# Editing a minibinder against a Fictibacillus MobB domain

The target is a Fictibacillus protein containing a molybdopterin-guanine dinucleotide biosynthesis protein B (MobB) domain.

Target sequence: MGSSIKIQIVGYKNSGKTTLIADLLQAAAADGLRAGTLKHHGHGGKIAFQDENSDTGIHRSSGAIVSGVQGEDTFQLCLDQPVSFSGLVRLYEPLELDLLLIEGFKEEQLPRVVLLKHDGDVQLLLSSTHVLLVIIWPSVSAELIPRVYPVYRLNEKEQYIDFLKDWMKGMST

Starting binder, 74 residues: SREEIKRMFLSDARKILKEEGIEPKSIEIKPVHEAENGLIAHAIVETEEEDLFLIQRYNFKTGKISYQIFEVED

Structure prediction before any mutation:
Amino acid sequence: MGSSIKIQIVGYKNSGKTTLIADLLQAAAADGLRAGTLKHHGHGGKIAFQDENSDTGIHRSSGAIVSGVQGEDTFQLCLDQPVSFSGLVRLYEPLELDLLLIEGFKEEQLPRVVLLKHDGDVQLLLSSTHVLLVIIWPSVSAELIPRVYPVYRLNEKEQYIDFLKDWMKGMST
Amino acid sequence: SREEIKRMFLSDARKILKEEGIEPKSIEIKPVHEAENGLIAHAIVETEEEDLFLIQRYNFKTGKISYQIFEVED
Repeated sequence: MGSSIKIQIVGYKNSGKTTLIADLLQAAAADGLRAGTLKHHGHGGKIAFQDENSDTGIHRSSGAIVSGVQGEDTFQLCLDQPVSFSGLVRLYEPLELDLLLIEGFKEEQLPRVVLLKHDGDVQLLLSSTHVLLVIIWPSVSAELIPRVYPVYRLNEKEQYIDFLKDWMKGMST
Repeated sequence: SREEIKRMFLSDARKILKEEGIEPKSIEIKPVHEAENGLIAHAIVETEEEDLFLIQRYNFKTGKISYQIFEVED
């Protein structure tokens, strides 16, 4: 019950997901909310760790499945093993965040914002069970989107950020 | 009725696919929704080689259906 509010940001390549997340993080910080992010790395393969030749790199090459290093003001955790989506989300719980923004993970079914860049991207709505709102590029015909969904254009940033703030307030009561 | 509207879109989808040279294994018409000047249907078309996404627009004034076909994306 004390878990963070979680919102997925979904869309196909170059649909503006990262820009929206940056805008939401700025809005959350302005309101004093503690926010985090989780991103699905596409089919580009393994993420390169920056610590291969350091002590923690040696820990993992010697058999550690997870390594941590605490600096003065920073902490880095490297996990070289598959983790389920629910496991990844659970790693954030000790941080007691107000908000977790999740970029991608289209197969998951958390509340989501859907970004559409082309008419064909509307297919993403067919696999979505909890759509908070839809943001469309100028190239998208708004009539293709079922009326049940709140729809905003990319240039309506104040409006869709306010919508999400209001929705988050309803969740915290 | 909603069932009659879905049957209309399904029948038209079969015509479209035949004209495009596409042999469907199945066609799933999603719930139809209203637009200002017509009806919009979305469909998933399963084929031997790939799945397709079909958008159909029925225009109230002309009685004609226009369409767009896309590949289903992962």

The target site includes helical residues from D119 to L126, the helical pair E143 and L144, and loop residues Y12 and I145 to R147. The binder faces it with strands and loops. All structures and binding effects here are computed predictions, not measurements. Each variant is built on, and compared with, the best design so far.

## Q to N at position 68

The N68 variant is expected to be a much weaker binder. On the binder's fourth strand, Q68 hydrogen-bonds to target D119. Asparagine keeps the amide but makes no steady contact, probably because it is a carbon shorter.

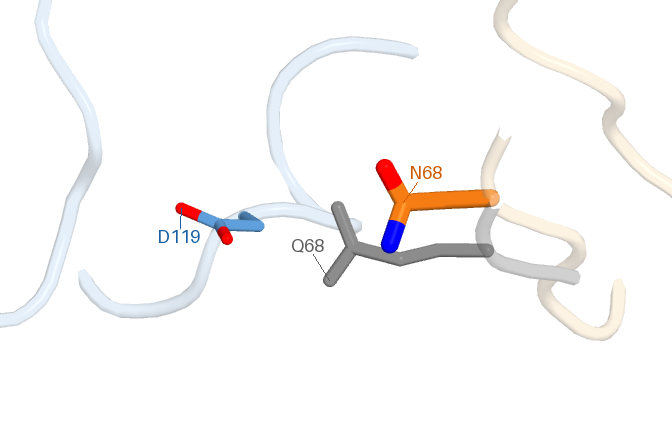
Q to N at position 68 near target D119, with the old side chain gray, the new one orange and target residues blue. Dashes in these pictures mark polar contacts in a single prediction; the discussion ignores those that don't recur across predictions.

## A to G at position 35

Glycine here is predicted to strengthen binding and is carried forward. This loop position keeps its backbone hydrogen bond to target R147, while neighboring binder E36 gains one to target E143, despite their like charges. Glycine's flexibility may let the loop settle more favorably.

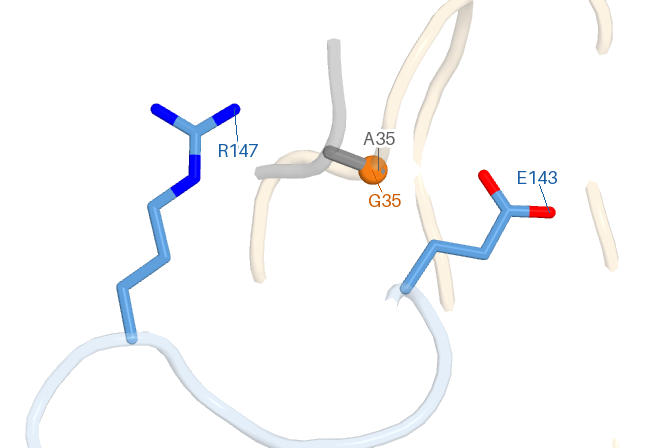
A to G at position 35, with target E143 and R147.

## E to W at position 36

Tryptophan is expected to reduce affinity sharply. It packs against target R147, but the loop's backbone bond from position 36 to target E143 disappears, as do binder H33's contacts with target E143 and I145. The bulky ring may displace the loop.

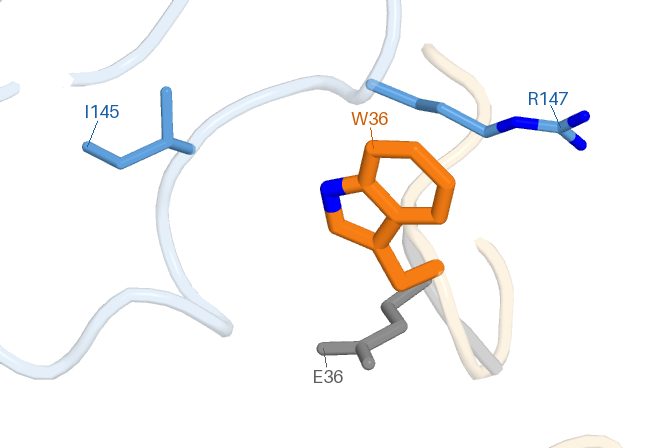
E to W at position 36, with target I145 and R147 and the old binder laid onto the new pose.

## F to N at position 53

This edit is predicted to be very harmful. F53, on the binder's third strand, lies against target G120, V122, Q123 and L126. With asparagine, no reliable bound arrangement emerges, suggesting that a small polar group cannot replace this broad nonpolar surface.

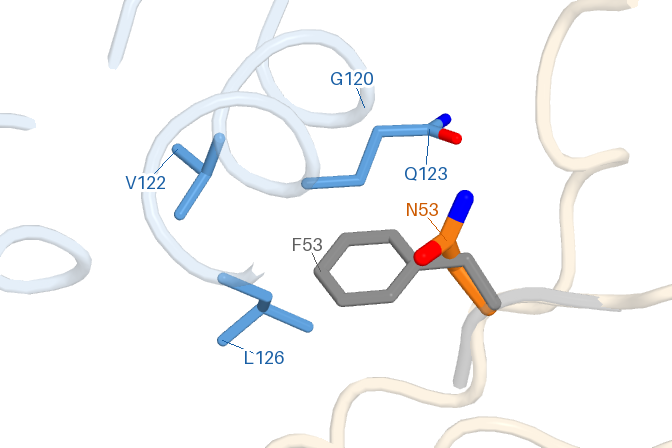
F to N at position 53, laid onto the earlier pose, with target G120, V122, Q123 and L126.

## Q to E at position 68

The E68 variant is a far poorer predicted binder. Glutamate matches glutamine's length, but replaces the hydrogen bond to target D119 with a nearby like charge. Together with the asparagine result, this suggests a need for both reach and a hydrogen-bond donor.

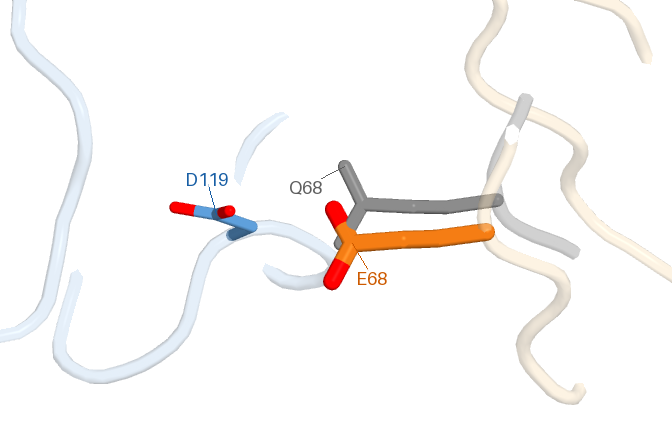
Q to E at position 68, with target D119.

## E to M at position 36

Methionine is predicted to weaken binding. It preserves the backbone bond to target E143 and removes the like-charge pairing, though binder H42 loses contact with target L126. These contacts do not clearly explain the result; since tryptophan also fares poorly, the loop may prefer a polar residue here.

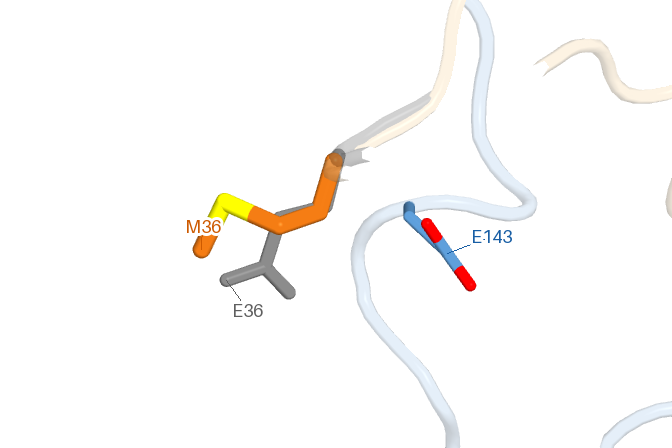
E to M at position 36, with target E143.

## H to Q at position 42

This edit is predicted to be harmless, but offers no gain and is not kept. On the binder's second strand, H42 touches target V122, L126 and L144 and hydrogen-bonds to the L144 backbone. Glutamine retains only the hydrogen bond, while binder H33 gains packing against L144, perhaps compensating.

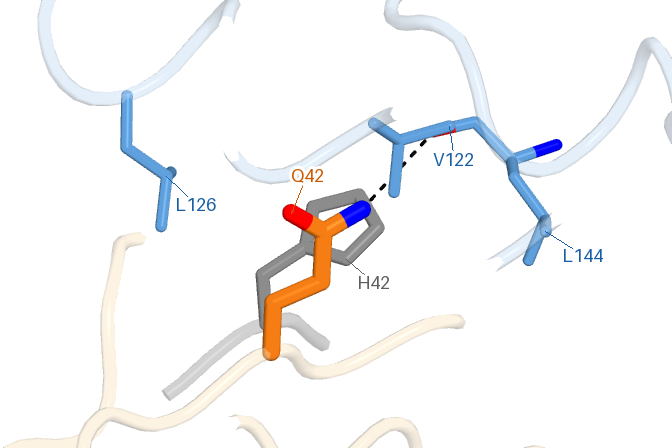
H to Q at position 42, with target V122, L126 and L144.

## H to V at position 33

Valine is expected to make a much weaker binder. In the binder's loop, H33 hydrogen-bonds to the target E143 backbone and rests against I145 and P146. Valine, short and without a polar side chain, keeps only the P146 contact. Binder E36 also loses its bond to E143, suggesting a wider disturbance.

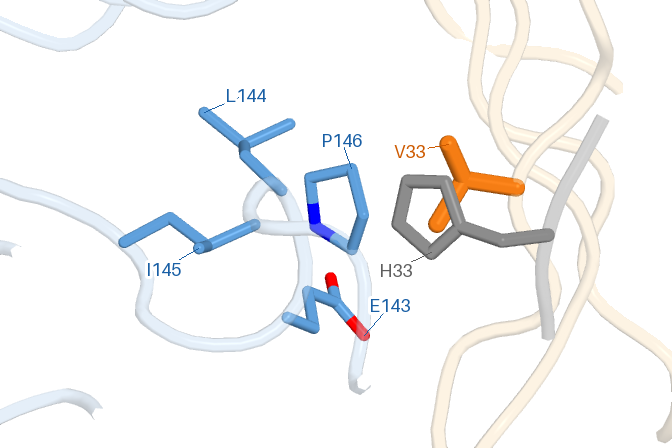
H to V at position 33, with target E143, L144, I145 and P146.

## I to M at position 40

Methionine is predicted to weaken binding greatly. I40, on the second strand, sits against target E143 and L144, whereas the variant cannot be docked with confidence. Both side chains are nonpolar, so isoleucine's compact, branched shape is probably what matters.

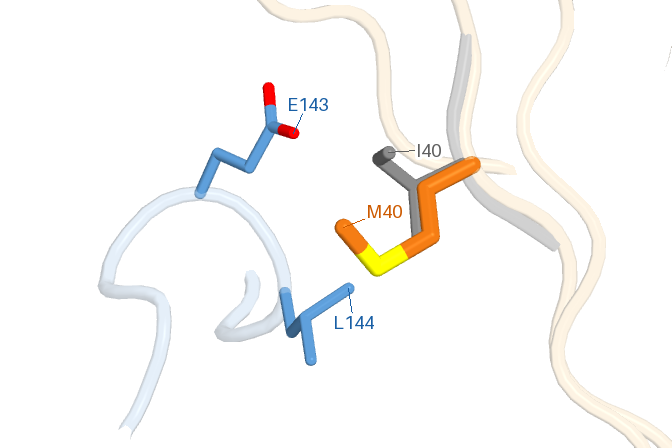
I to M at position 40, laid onto the earlier pose, with target E143 and L144.

## R to A at position 57

A large drop in affinity is expected with alanine. From the third strand, R57 forms salt bridges with target D119 and E143. Without it the placement of the binder becomes uncertain, plausibly because these acids lose their positive partner.

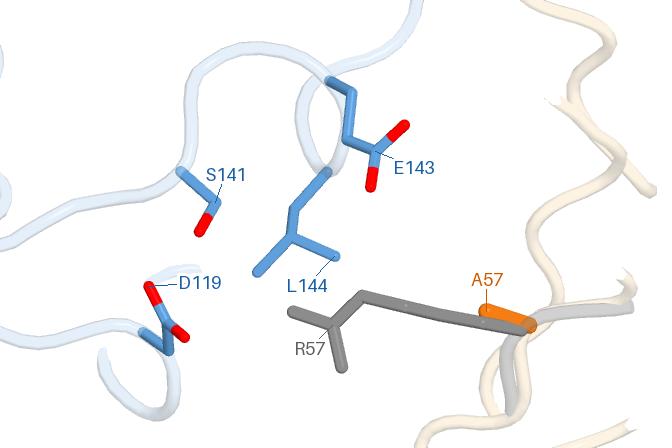
R to A at position 57, laid onto the earlier pose, with target D119, S141, E143 and L144.

## F to M at position 70

The M70 variant is a much poorer predicted binder. F70, on the fourth strand, covers target D119 and G120; methionine yields no dependable model of the complex. Glycine leaves the helix backbone exposed, which may suit a flat ring better than a flexible chain.

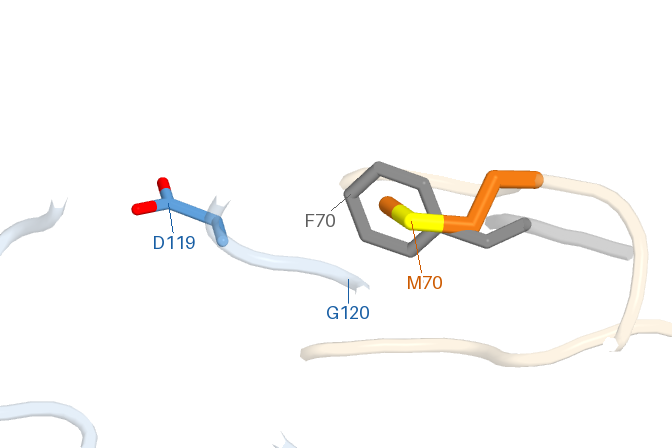
F to M at position 70, with target D119 and G120.

## H to W at position 42

Tryptophan is expected to enhance affinity, and this variant becomes the best design so far. W42 gives up histidine's contacts with target L144, but keeps V122 and L126 and reaches L125 and P146. Broader nonpolar coverage apparently outweighs both the lost hydrogen bond and binder H33's lost contacts with target E143 and I145.

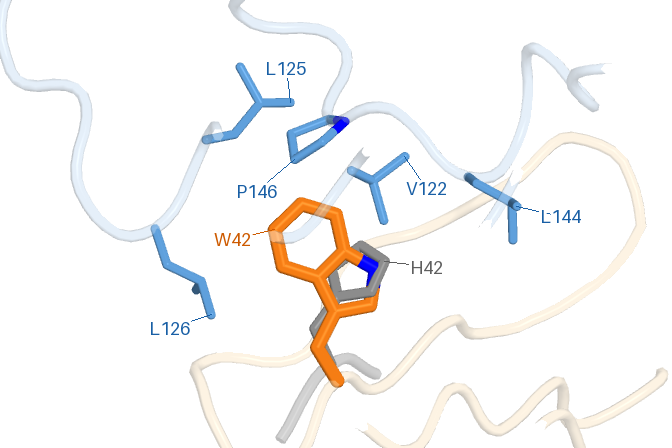
H to W at position 42, with target V122, L125, L126, L144 and P146.

## D to N at position 74

Asparagine leaves predicted binding essentially unchanged and is not adopted. Either side chain at the binder's last position only grazes target Y12 and K106, so its charge probably matters little.

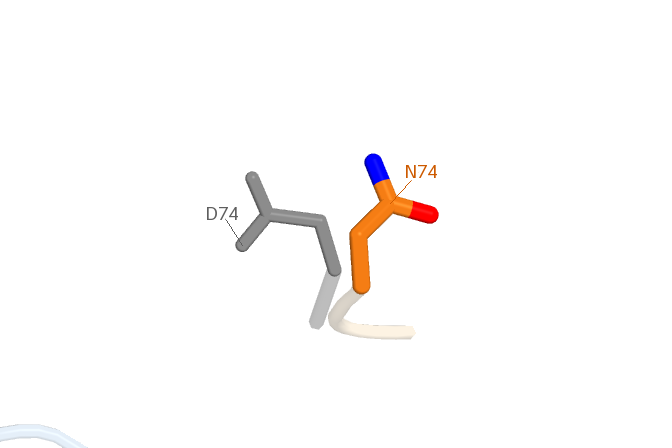
D to N at position 74, with no target residue close enough to be drawn.

## R to K at position 57

Lysine is predicted to be harmless, though no better, so arginine stays. K57 keeps the salt bridge to target E143 while giving up arginine's contacts with D119, S141 and L144. Set beside the alanine result, this suggests that a positive charge reaching E143 is the main requirement.

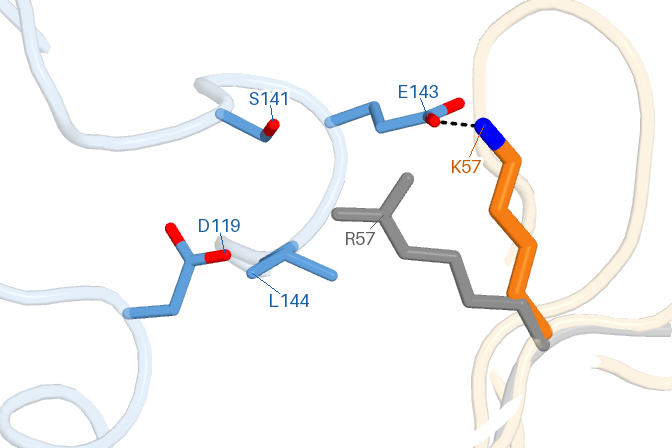
R to K at position 57, with target D119, S141, E143 and L144.

## E to Q at position 73

This edit is predicted to be helpful and is retained. In the binder's tail, both residues pack against target Y12 and Q123 and make a backbone hydrogen bond to Q123, so the contacts do not explain the gain. Glutamine may ease repulsion from target D121, which lies close to E73 in the starting model.

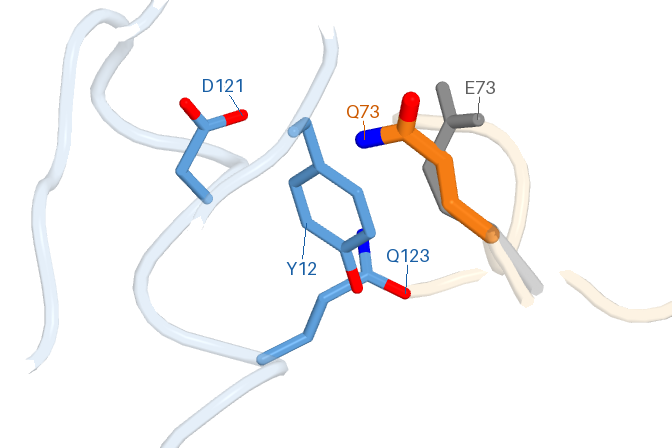
E to Q at position 73, with target Y12, D121 and Q123.

## I to M at position 55

The M55 variant is expected to be a far weaker binder. On the third strand, I55 touches target D119 and L144, but methionine keeps only L144. Binder W42 loses target L125 and P146, and the loop around binder H33 changes partners. Isoleucine's branched shape may help seat its neighbors.

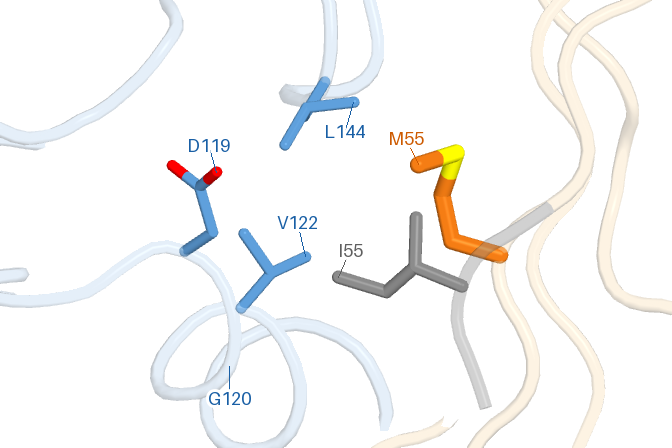
I to M at position 55, with target D119, G120, V122 and L144.

## H to Y at position 33

Tyrosine is expected to reduce affinity. It preserves H33's current contacts, a hydrogen bond to the target L144 backbone and packing on P146, and adds packing on L144. However, binder E36 loses its backbone bond to target E143, as it does with valine. Histidine may fit this loop better than either replacement.

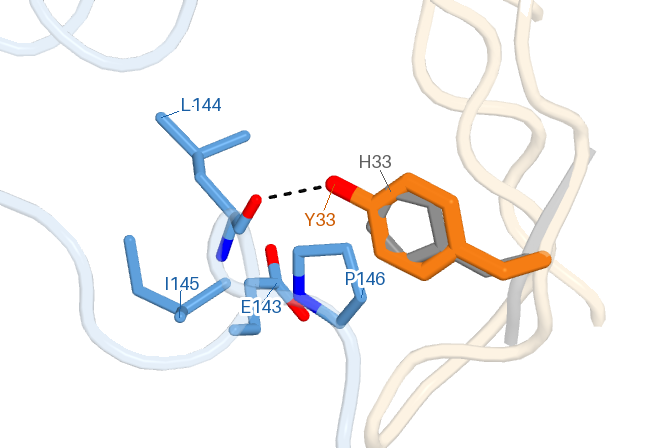
H to Y at position 33, with target E143, L144, I145 and P146.

## The resulting design

The best design combines A to G at position 35, H to W at position 42 and E to Q at position 73. It is a far better predicted binder than the start, with a confidently modelled interface.

Final sequence: SREEIKRMFLSDARKILKEEGIEPKSIEIKPVHEGENGLIAWAIVETEEEDLFLIQRYNFKTGKISYQIFEVQD

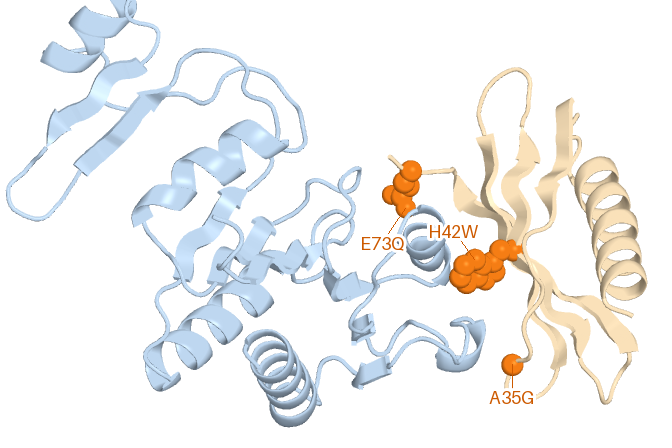
The whole final complex, with the target pale blue, the binder pale orange and side chains that differ from the start as orange spheres.

## What this target wants from a binder

The predictions favor an aromatic core: binder W42 and F53 over the target's nonpolar patch around V122 and L126, and F70 over G120. Branched isoleucines at binder positions 40 and 55 suit target L144.

Around this core, they favor arginine or lysine at binder position 57 for target E143, glutamine at 68 to hydrogen-bond with target D119, and neutral glutamine at 73. The binder loop does best with H33, G35 and E36, while position 74 accepts either aspartate or asparagine.

The models argue against methionine at positions 40, 55 and 70, a small polar residue at 53, a shortened or acidic side chain at 68, and losing the charge at 57. They also disfavor the tested replacements at 33 and 36, even those that add packing or remove an apparent charge conflict.